Side-chain changes in a minibinder against UPF0251 protein DRQ32_05015

The target was the bacterial UPF0251 protein DRQ32_05015.

Target sequence: MARPHKMRTVHRPPAHAGFKPTGIRSRDLEPLPLALDELEAIRLADYLGMDHTDAAHEMEISRSTFSRLVERARRKVAEFLVEGRHLRVDGGEVHFQHNRVRCDDCGHDLTTSLNSHPKKCPSCGSTNLIDLAGGFGHGRCCRRHHNNRRR

Starting binder sequence: QFAAQYRIKEGYEIWAAFGVDPETGRKYIAVDVENEQSDDPSDLLIVRFPLEDNTYDVSPREIRAFLREALARYEAEKAQ

A model of the two together, with the target as the first chain:
């Protein structure tokens, strides 16, 4: 009987789903998938400067697993920069701790709880808000995971 | 020069990057508009918008306005 695959904890959805060189269509570039957990490893270790032990605890994985994850992620970022590929940010077996909601009118970007559904943009008052966790297919699933872990 | 992906309208990939014209020093935002449903490899609109006061100090609202303008130009050209 296979063991259940444990999903890795990620802070929130990314602001952007992809990066590429300008002036070339994305589908004319070789794609390079950067999984959501790989991006989180970069965020914790390289953006926030956390040691691997603390970063691994944030993601609820072992230190050795985190070290392999961040090494793989760093290689992908290097490949993206050196070869100019389409870096596609999606995938990975992850749960978001928080949601990211974006105002479609003014572009304001806010972090919310997974159970929160703000009705109005705090910056401009617009009701035209976009749920970014849902865009990655993680809204309902991540809410269940978050609620279970709080118990 | 590397562009970030934005979602403005379903069916389109929209990409933006800040840049500067090395000959004139004019700062701009470059926007690439791609139709996800088009098979034509030449179907790519690239627009550069000069930035007011020659500064990168641009709000998220202003960025989205440029992106919507670029998409509107793409759609207008396809309707012709």
């Amino acid at each position: 009987m296979a063991r259940p695959h444990k999903m890795r904890t990620v802070h929130r959805p990314p602001a952007h789903a992809g990066f590429k060189p300008t002036g070339i269509r994305s589908r004319d570039l070789e794609p390079l998938p950067l999984a959501l957990d790989e991006l989180e490893a970069i965020r914790l270790a390289d953006y926030l400067g956390m040691d691997h032990t603390d970063a691994a605890h944030e993601m609820e994985i072992s230190r050795s697993t985190f070290s392999r994850l961040v090494e793989r992620a760093r290689r992908k970022v290097a490949e993206f920069l050196v070869e100019g590929r389409h870096l596609r940010v999606d995938g990975g077996e992850v749960h978001f701790q928080h949601n990211r909601v974006r105002c479609d009118d003014c572009g304001h970007d806010l972090t919310t709880s997974l159970n929160s559904h703000p009705k109005k943009c705090p910056s401009c008052g617009s009701t035209n808000l976009i749920d970014l966790a849902g865009g990655f297919g993680h809204g309902r699933c991540c809410r269940r995971h978050h609620n279970n872990r709080r118990r | 020069q590397f562009a970030a992906q934005y979602r403005i309208k379903e069916g389109y990939e929209i990409w933006a990057a800040f840049g500067v014209d090395p000959e004139t020093g004019r700062k701009y935002i470059a926007v690439d508009v791609e139709n996800e449903q088009s098979d034509d490899p030449s179907d790519l609109l690239i627009v550069r918008f000069p930035l007011e006061d020659n500064t990168y100090d641009v709000s998220p609202r202003e960025i989205r306005a440029f992106l919507r303008e670029a998409l509107a130009r793409y759609e207008a050209e396809k309707a012709q």

All structures and binding outcomes described here were computed, and none was measured.

Trial 1. With tyrosine in place of both Ala3 and Trp15, the binder was predicted to bind less readily than the starting design, the first incumbent. Ala3, in its first strand, had shared a backbone hydrogen bond with target Lys20. Trp15, in its second, had rested against target Gly18, Phe19, Lys20, Ser26 and His86. The variant could not be placed reliably on the target, and neither change could be blamed alone.

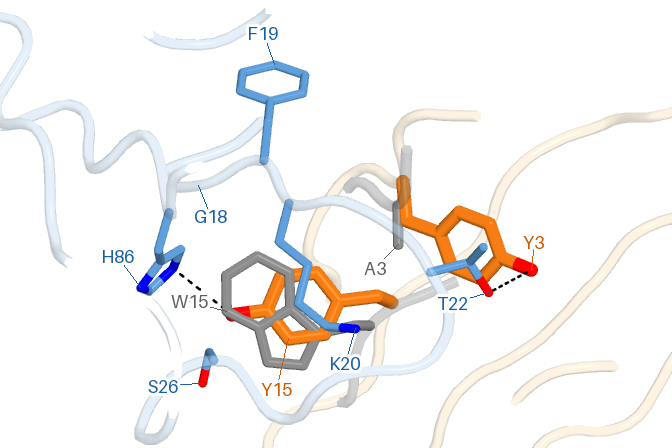
Tyrosine in place of binder Ala3 and Trp15 near target Phe19, Lys20 and His86, with old side chains gray, new ones orange and target residues blue. Dashes in these pictures mark polar contacts in a single prediction; the description keeps to bonds found in a majority of the models.

Trial 2. The predicted effect of leucine in place of Pro60 was a reduction in binding. This proline, in the binder's first helix, had sat against target Gly107. No dependable complex emerged with leucine, so a poor fit for the longer side chain was only a possible explanation.

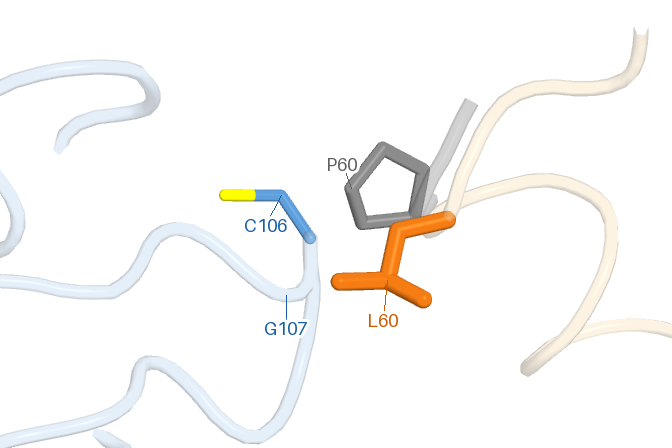
Leucine in place of binder Pro60, beside target Cys106 and Gly107.

Trial 3. With phenylalanine in place of Arg64, modelled binding deteriorated. From the same binder helix, arginine had touched target Asp104 and Gly107, forming a salt bridge with the aspartate and a hydrogen bond to its backbone. Phenylalanine's ring can supply neither bond, a plausible reason for the loss, although the variant's position on the target was uncertain.

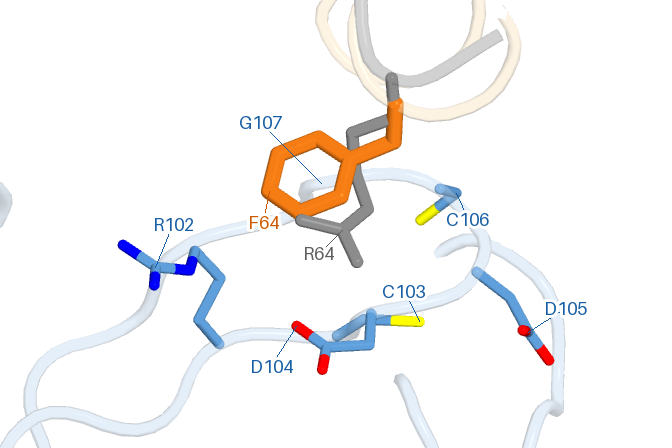
Phenylalanine in place of binder Arg64, with target residues Arg102 through Gly107.

Trial 4. With asparagine in place of Gln1, predicted affinity stayed about level with the incumbent, which was retained. The shorter residue at the binder's tip stopped packing against target Thr22 but kept the backbone hydrogen bond to it, suggesting that the packing mattered little.

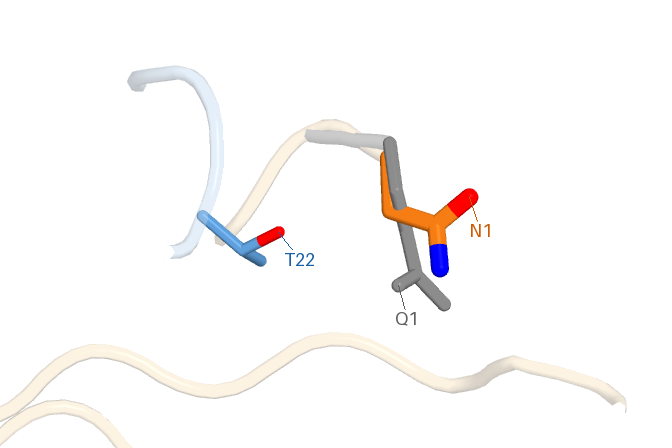
Asparagine in place of binder Gln1, beside target Thr22.

Trial 5. Given histidine in place of Arg7 and phenylalanine in place of Tyr56, the binder was predicted to bind more readily, and both changes entered the incumbent. Neither of these binder loop positions had made steady contact with the target. Afterwards His7 only grazed target Asp104, and Phe56 still had no steady partner. The contacts did not explain the gain or show which change produced it.

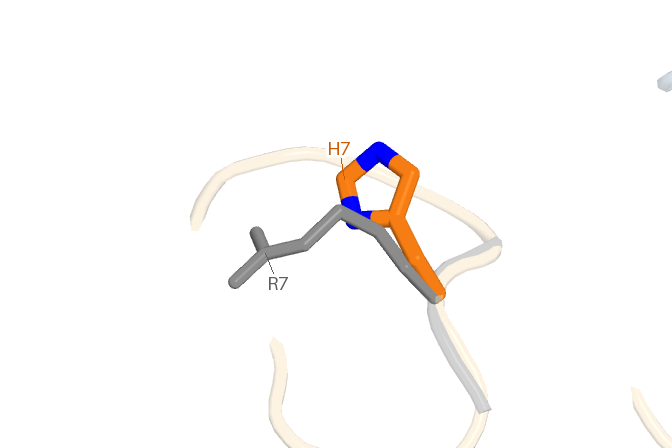
Histidine in place of binder Arg7, with no target residue near enough to be drawn.

Trial 6. Judged against the new incumbent, the computed effect of glutamate in place of Trp15 was a large reduction in binding. No reliable bound arrangement was found. Tryptophan's broad ring had covered the target patch around Phe19, Lys20 and His86, and a smaller, charged side chain probably could not replace that cover, even with a lysine nearby.

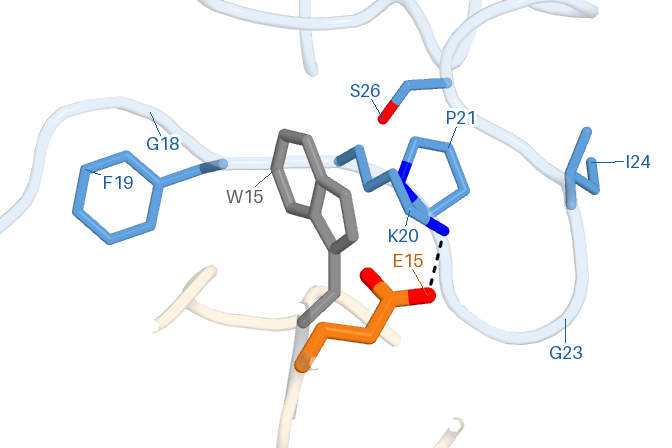
Glutamate in place of binder Trp15, near target Gly18, Phe19, Lys20 and Ser26.

Trial 7. For the variant with alanine in place of Phe2, predicted binding persisted about unchanged, and the incumbent stood. The ring, on the binder's first strand, had lain against target Lys20, Pro21, Phe80, Leu81 and Gly84, whereas alanine only brushed Lys20 and Phe80. An extensive hydrophobic contact thus appeared dispensable, a reminder that touching the target need not mean contributing much.

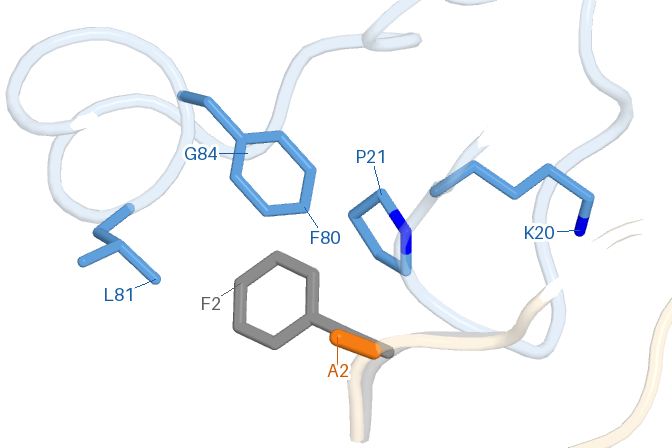
Alanine in place of binder Phe2, near target Lys20, Pro21, Phe80 and Leu81.

Trial 8. With histidine in place of Gln1 and aspartate in place of Trp15, predicted affinity sank far below the incumbent's. The complex was too uncertain to show what became of the contacts with target Thr22 or the patch around Phe19. Trial 6 made the acid at binder position 15 the likelier cause, but histidine's share was unknown.

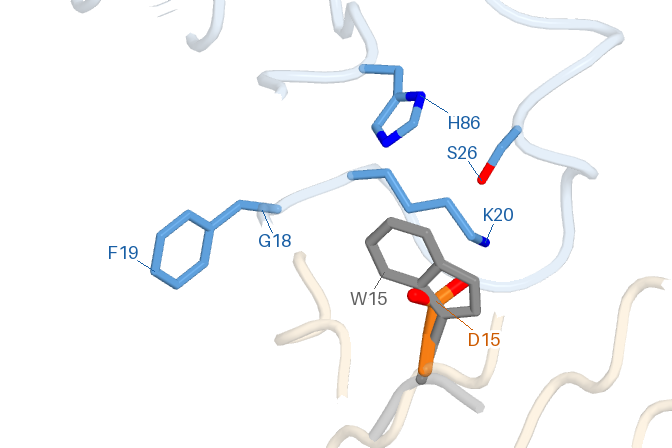
Aspartate in place of binder Trp15, near target Phe19, Lys20, Ser26 and His86.

Trial 9. With glutamate in place of Asp32, the binder was predicted to bind far more readily, and this variant became the incumbent. From the binder's third strand, both acids formed a salt bridge with target Lys20 and a hydrogen bond to the backbone of target Gly23. Glutamate, longer by a methylene group, also packed against target Thr22, while binder Ile46 lost contact with Gly23. The extra reach probably allowed a closer fit without sacrificing the charge pairing.

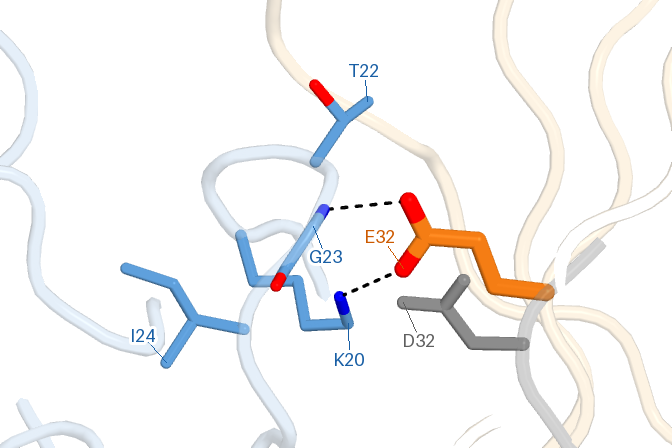
Glutamate in place of binder Asp32, near target Lys20, Thr22 and Gly23.

Trial 10. The modelled effect of valine in place of Phe2 was neutral, and the change was not kept. Valine touched target Phe19 and Phe80, where the ring had met Lys20, Pro21, Phe80 and Leu81. Like alanine, it suggested that this binder position did not need an aromatic side chain.

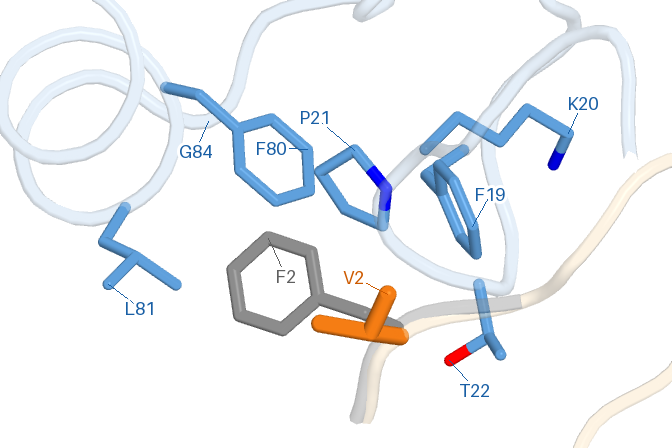
Valine in place of binder Phe2, near target Phe19, Lys20, Phe80 and Leu81.

Trial 11. With proline in place of Asp43, predicted binding remained much the same, leaving the incumbent in place. This binder loop position lost a faint contact with target Arg25. Nearby, the binder's backbone gained hydrogen bonds from Gln37 and Asp40 to target Arg27, and from Ser42 to target Arg25. Proline's rigidity may have reshaped the loop, but the added bonds brought no evident benefit.

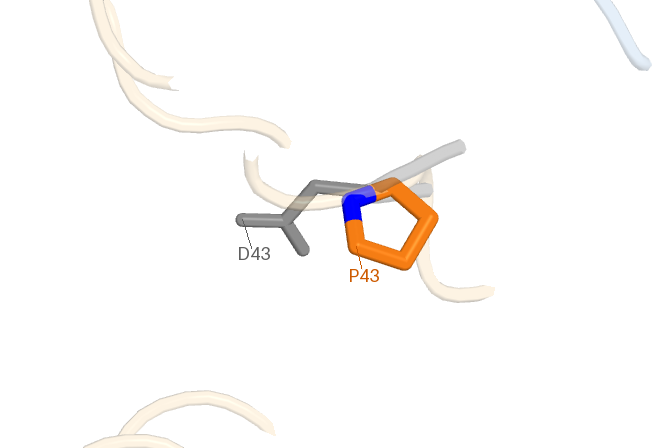
Proline in place of binder Asp43, with no target residue close enough to appear.

Trial 12. With isoleucine in place of Leu44, computed affinity fell below the incumbent's. Leucine had reached from a binder loop across target Gly23, Ile24 and Arg25, but isoleucine met only Arg25. The two are equal in size and similarly hydrophobic, so shape was the likely cause: isoleucine branches nearer the backbone.

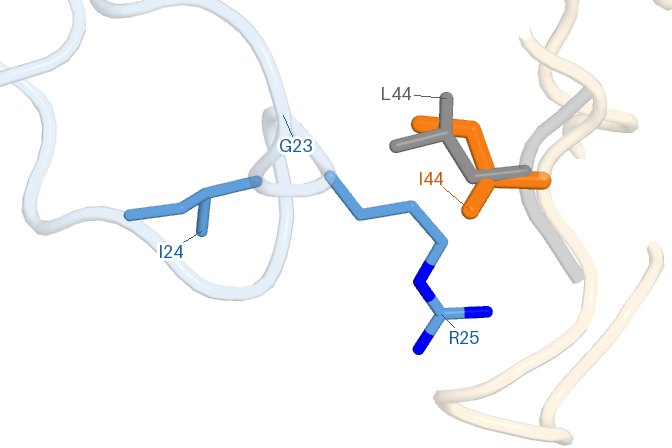
Isoleucine in place of binder Leu44, beside target Gly23, Ile24 and Arg25.

Trial 13. Carrying lysine in place of Leu44 and tryptophan in place of Pro60, the binder was expected to bind far less readily. One change put a charge where leucine had covered target Gly23 through Arg25, and the other put a bulky ring where proline had met target Gly107. Either could have disrupted the fit, and there was no trustworthy complex to inspect.

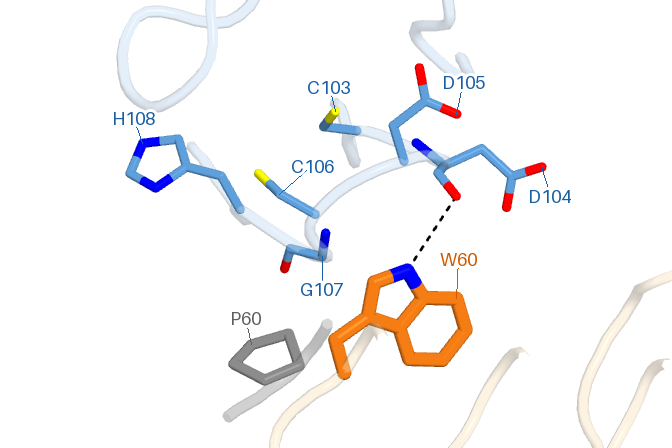
Tryptophan in place of binder Pro60, with target residues Cys103 through His108.

Trial 14. The predicted effect of lysine in place of both Pro41 and Leu44 was a large reduction in binding. Binder loop position 41 skimmed target Arg25 and Asp28 before and after, while Lys44 kept target Arg25 but lost Gly23 and Ile24. Elsewhere, binder Glu34 gained a salt bridge with target Lys20, and binder Arg64 came near the like-charged target Arg102. Lost packing and charge repulsion may both have contributed.

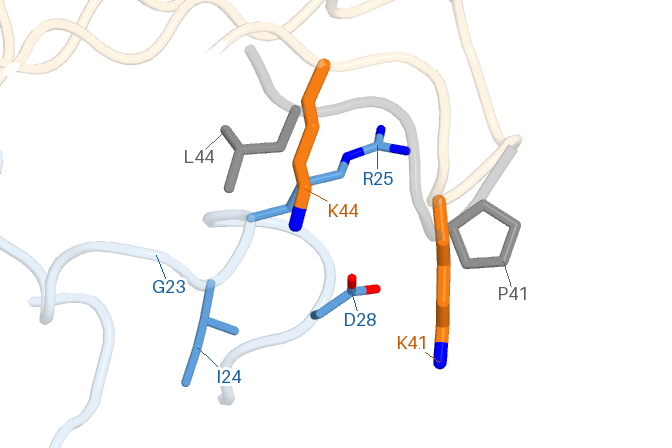
Lysine in place of binder Pro41 and Leu44, near target Gly23, Ile24, Arg25 and Asp28.

Trial 15. For the variant with leucine in place of Ala30, modelled binding improved, and the change was carried forward. Alanine, in the binder's third strand, had made no lasting contact with the target. Leucine reached target Thr22, which binder Glu32 also touched, and probably helped by filling unused space with nonpolar surface.

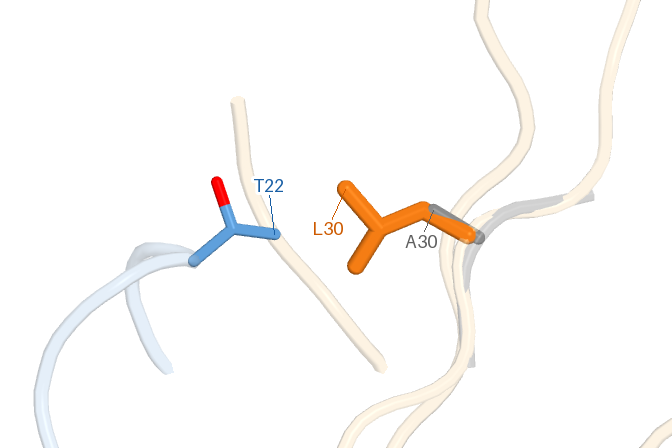
Leucine in place of binder Ala30, beside target Thr22.

Trial 16. With glutamate in place of Asp39 and lysine in place of Leu44, predicted affinity dropped far below the new incumbent's. Binder loop position 39 traded a light touch on target Arg25 for a salt bridge with target Arg27, and binder Gln1 gained a backbone hydrogen bond to target Thr22. Lys44, however, scarcely reached target Gly23 and Arg25 and lost Ile24. Its presence in three large losses implicated it, though it was never tried alone.

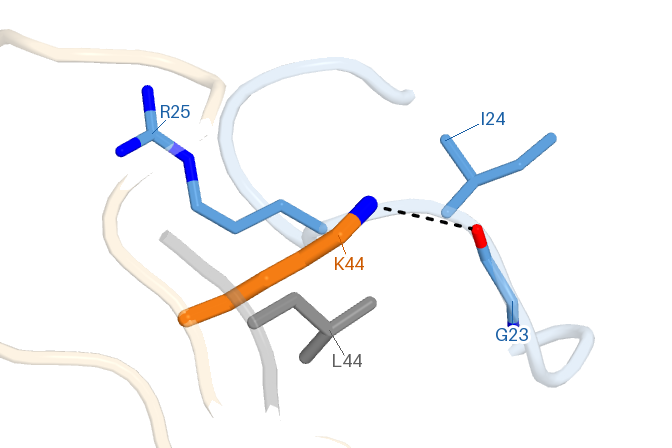
Lysine in place of binder Leu44, beside target Gly23, Ile24 and Arg25.

Trial 17. With asparagine in place of Gln5 and valine in place of Trp15, the binder was predicted to bind far less readily. Asn5, in its first strand, preserved the contacts with target His16 and Gly18 and added hydrogen bonds to target His86 and the Phe19 backbone. Binder Gln1 gained a backbone hydrogen bond to target Thr22, and binder Glu13 packed against target Ser26. Valine, though, retained only target Lys20 from tryptophan's broad footprint, a loss that probably outweighed those additions.

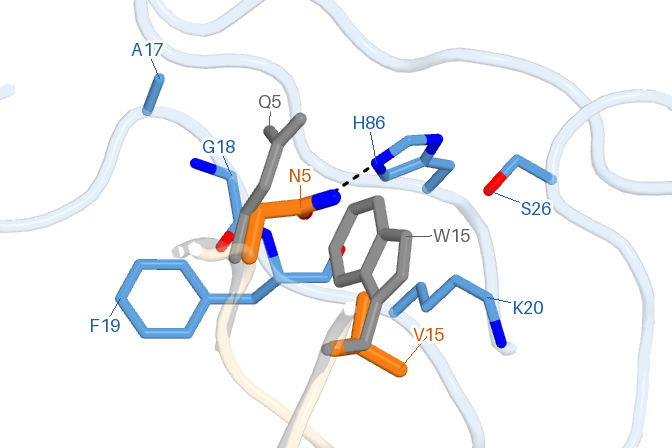
Asparagine in place of binder Gln5 and valine in place of Trp15, near target Gly18, Phe19, Lys20 and His86.

Trial 18. The computed effect of tryptophan in place of Ala3 was a large reduction in binding. The binder's backbone had paired here with that of target Lys20, perhaps leaving little room for a ring. That would also fit the tyrosine in trial 1, but neither variant gave a complex firm enough to confirm it.

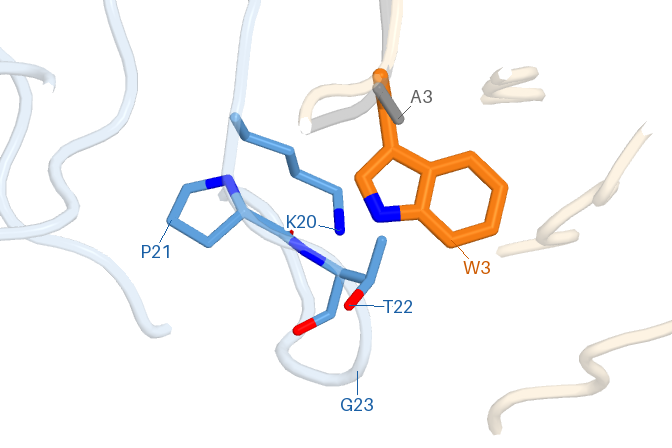
Tryptophan in place of binder Ala3, with target residues Lys20 through Gly23.

Trial 19. With tyrosine in place of Glu34, predicted binding deteriorated. From the binder's third strand, glutamate had lain against target Arg25 and Ser26 and hydrogen-bonded to the serine's side chain and backbone. Tyrosine kept only the Arg25 contact. Although binder Asn35 gained a backbone hydrogen bond to that arginine, binder Trp15 lost target Ser26, and binder Leu44 lost target Gly23 and Ile24. The ring apparently both removed polar bonds and unsettled its neighbours.

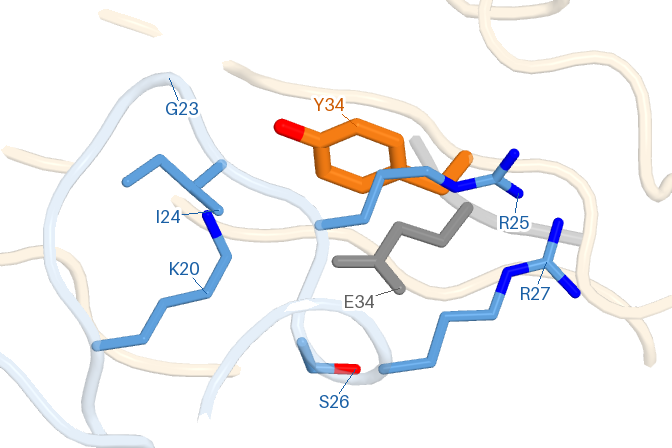
Tyrosine in place of binder Glu34, near target Gly23, Ile24, Arg25 and Ser26.

The best design was the incumbent from trial 15, predicted to bind far better than the start and modelled with a confident interface. It carried histidine in place of Arg7, leucine in place of Ala30, glutamate in place of Asp32 and phenylalanine in place of Tyr56.

Final binder sequence: QFAAQYHIKEGYEIWAAFGVDPETGRKYILVEVENEQSDDPSDLLIVRFPLEDNTFDVSPREIRAFLREALARYEAEKAQ

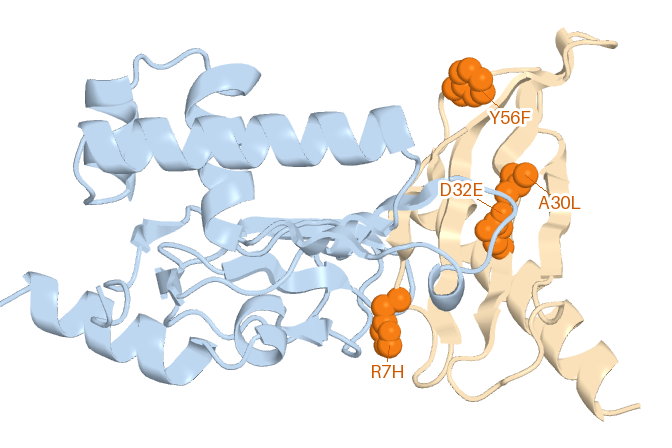
The final complex, with the target pale blue, the binder pale orange and side chains that differ from the start as orange spheres.

Against this target, the predictions favored a binder whose first strand paired with the backbone of target Gly18 and Lys20, with a small residue at binder position 3 and tryptophan at 15 covering the adjoining surface. Along target Lys20 through Ser26, they favored binder Glu32 for the lysine's charge, Leu30 against Thr22, Leu44 across Gly23 to Arg25, and Glu34 bonding to Ser26. In the binder's helix, they preferred compact Pro60 against target Gly107 and positive Arg64 opposite target Asp104. Binder His7 and Phe56 helped when introduced together, for unclear reasons, while positions 1, 2 and 43 tolerated the single changes tried.

The predictions argued against smaller or acidic side chains at binder position 15, added bulk at 3 or 60, isoleucine and probably lysine at 44, and aromatic rings in place of the charged residues at 34 and 64. Extra hydrogen bonds or salt bridges elsewhere did not rescue predicted binding once the packing of Trp15 or Leu44 was lost.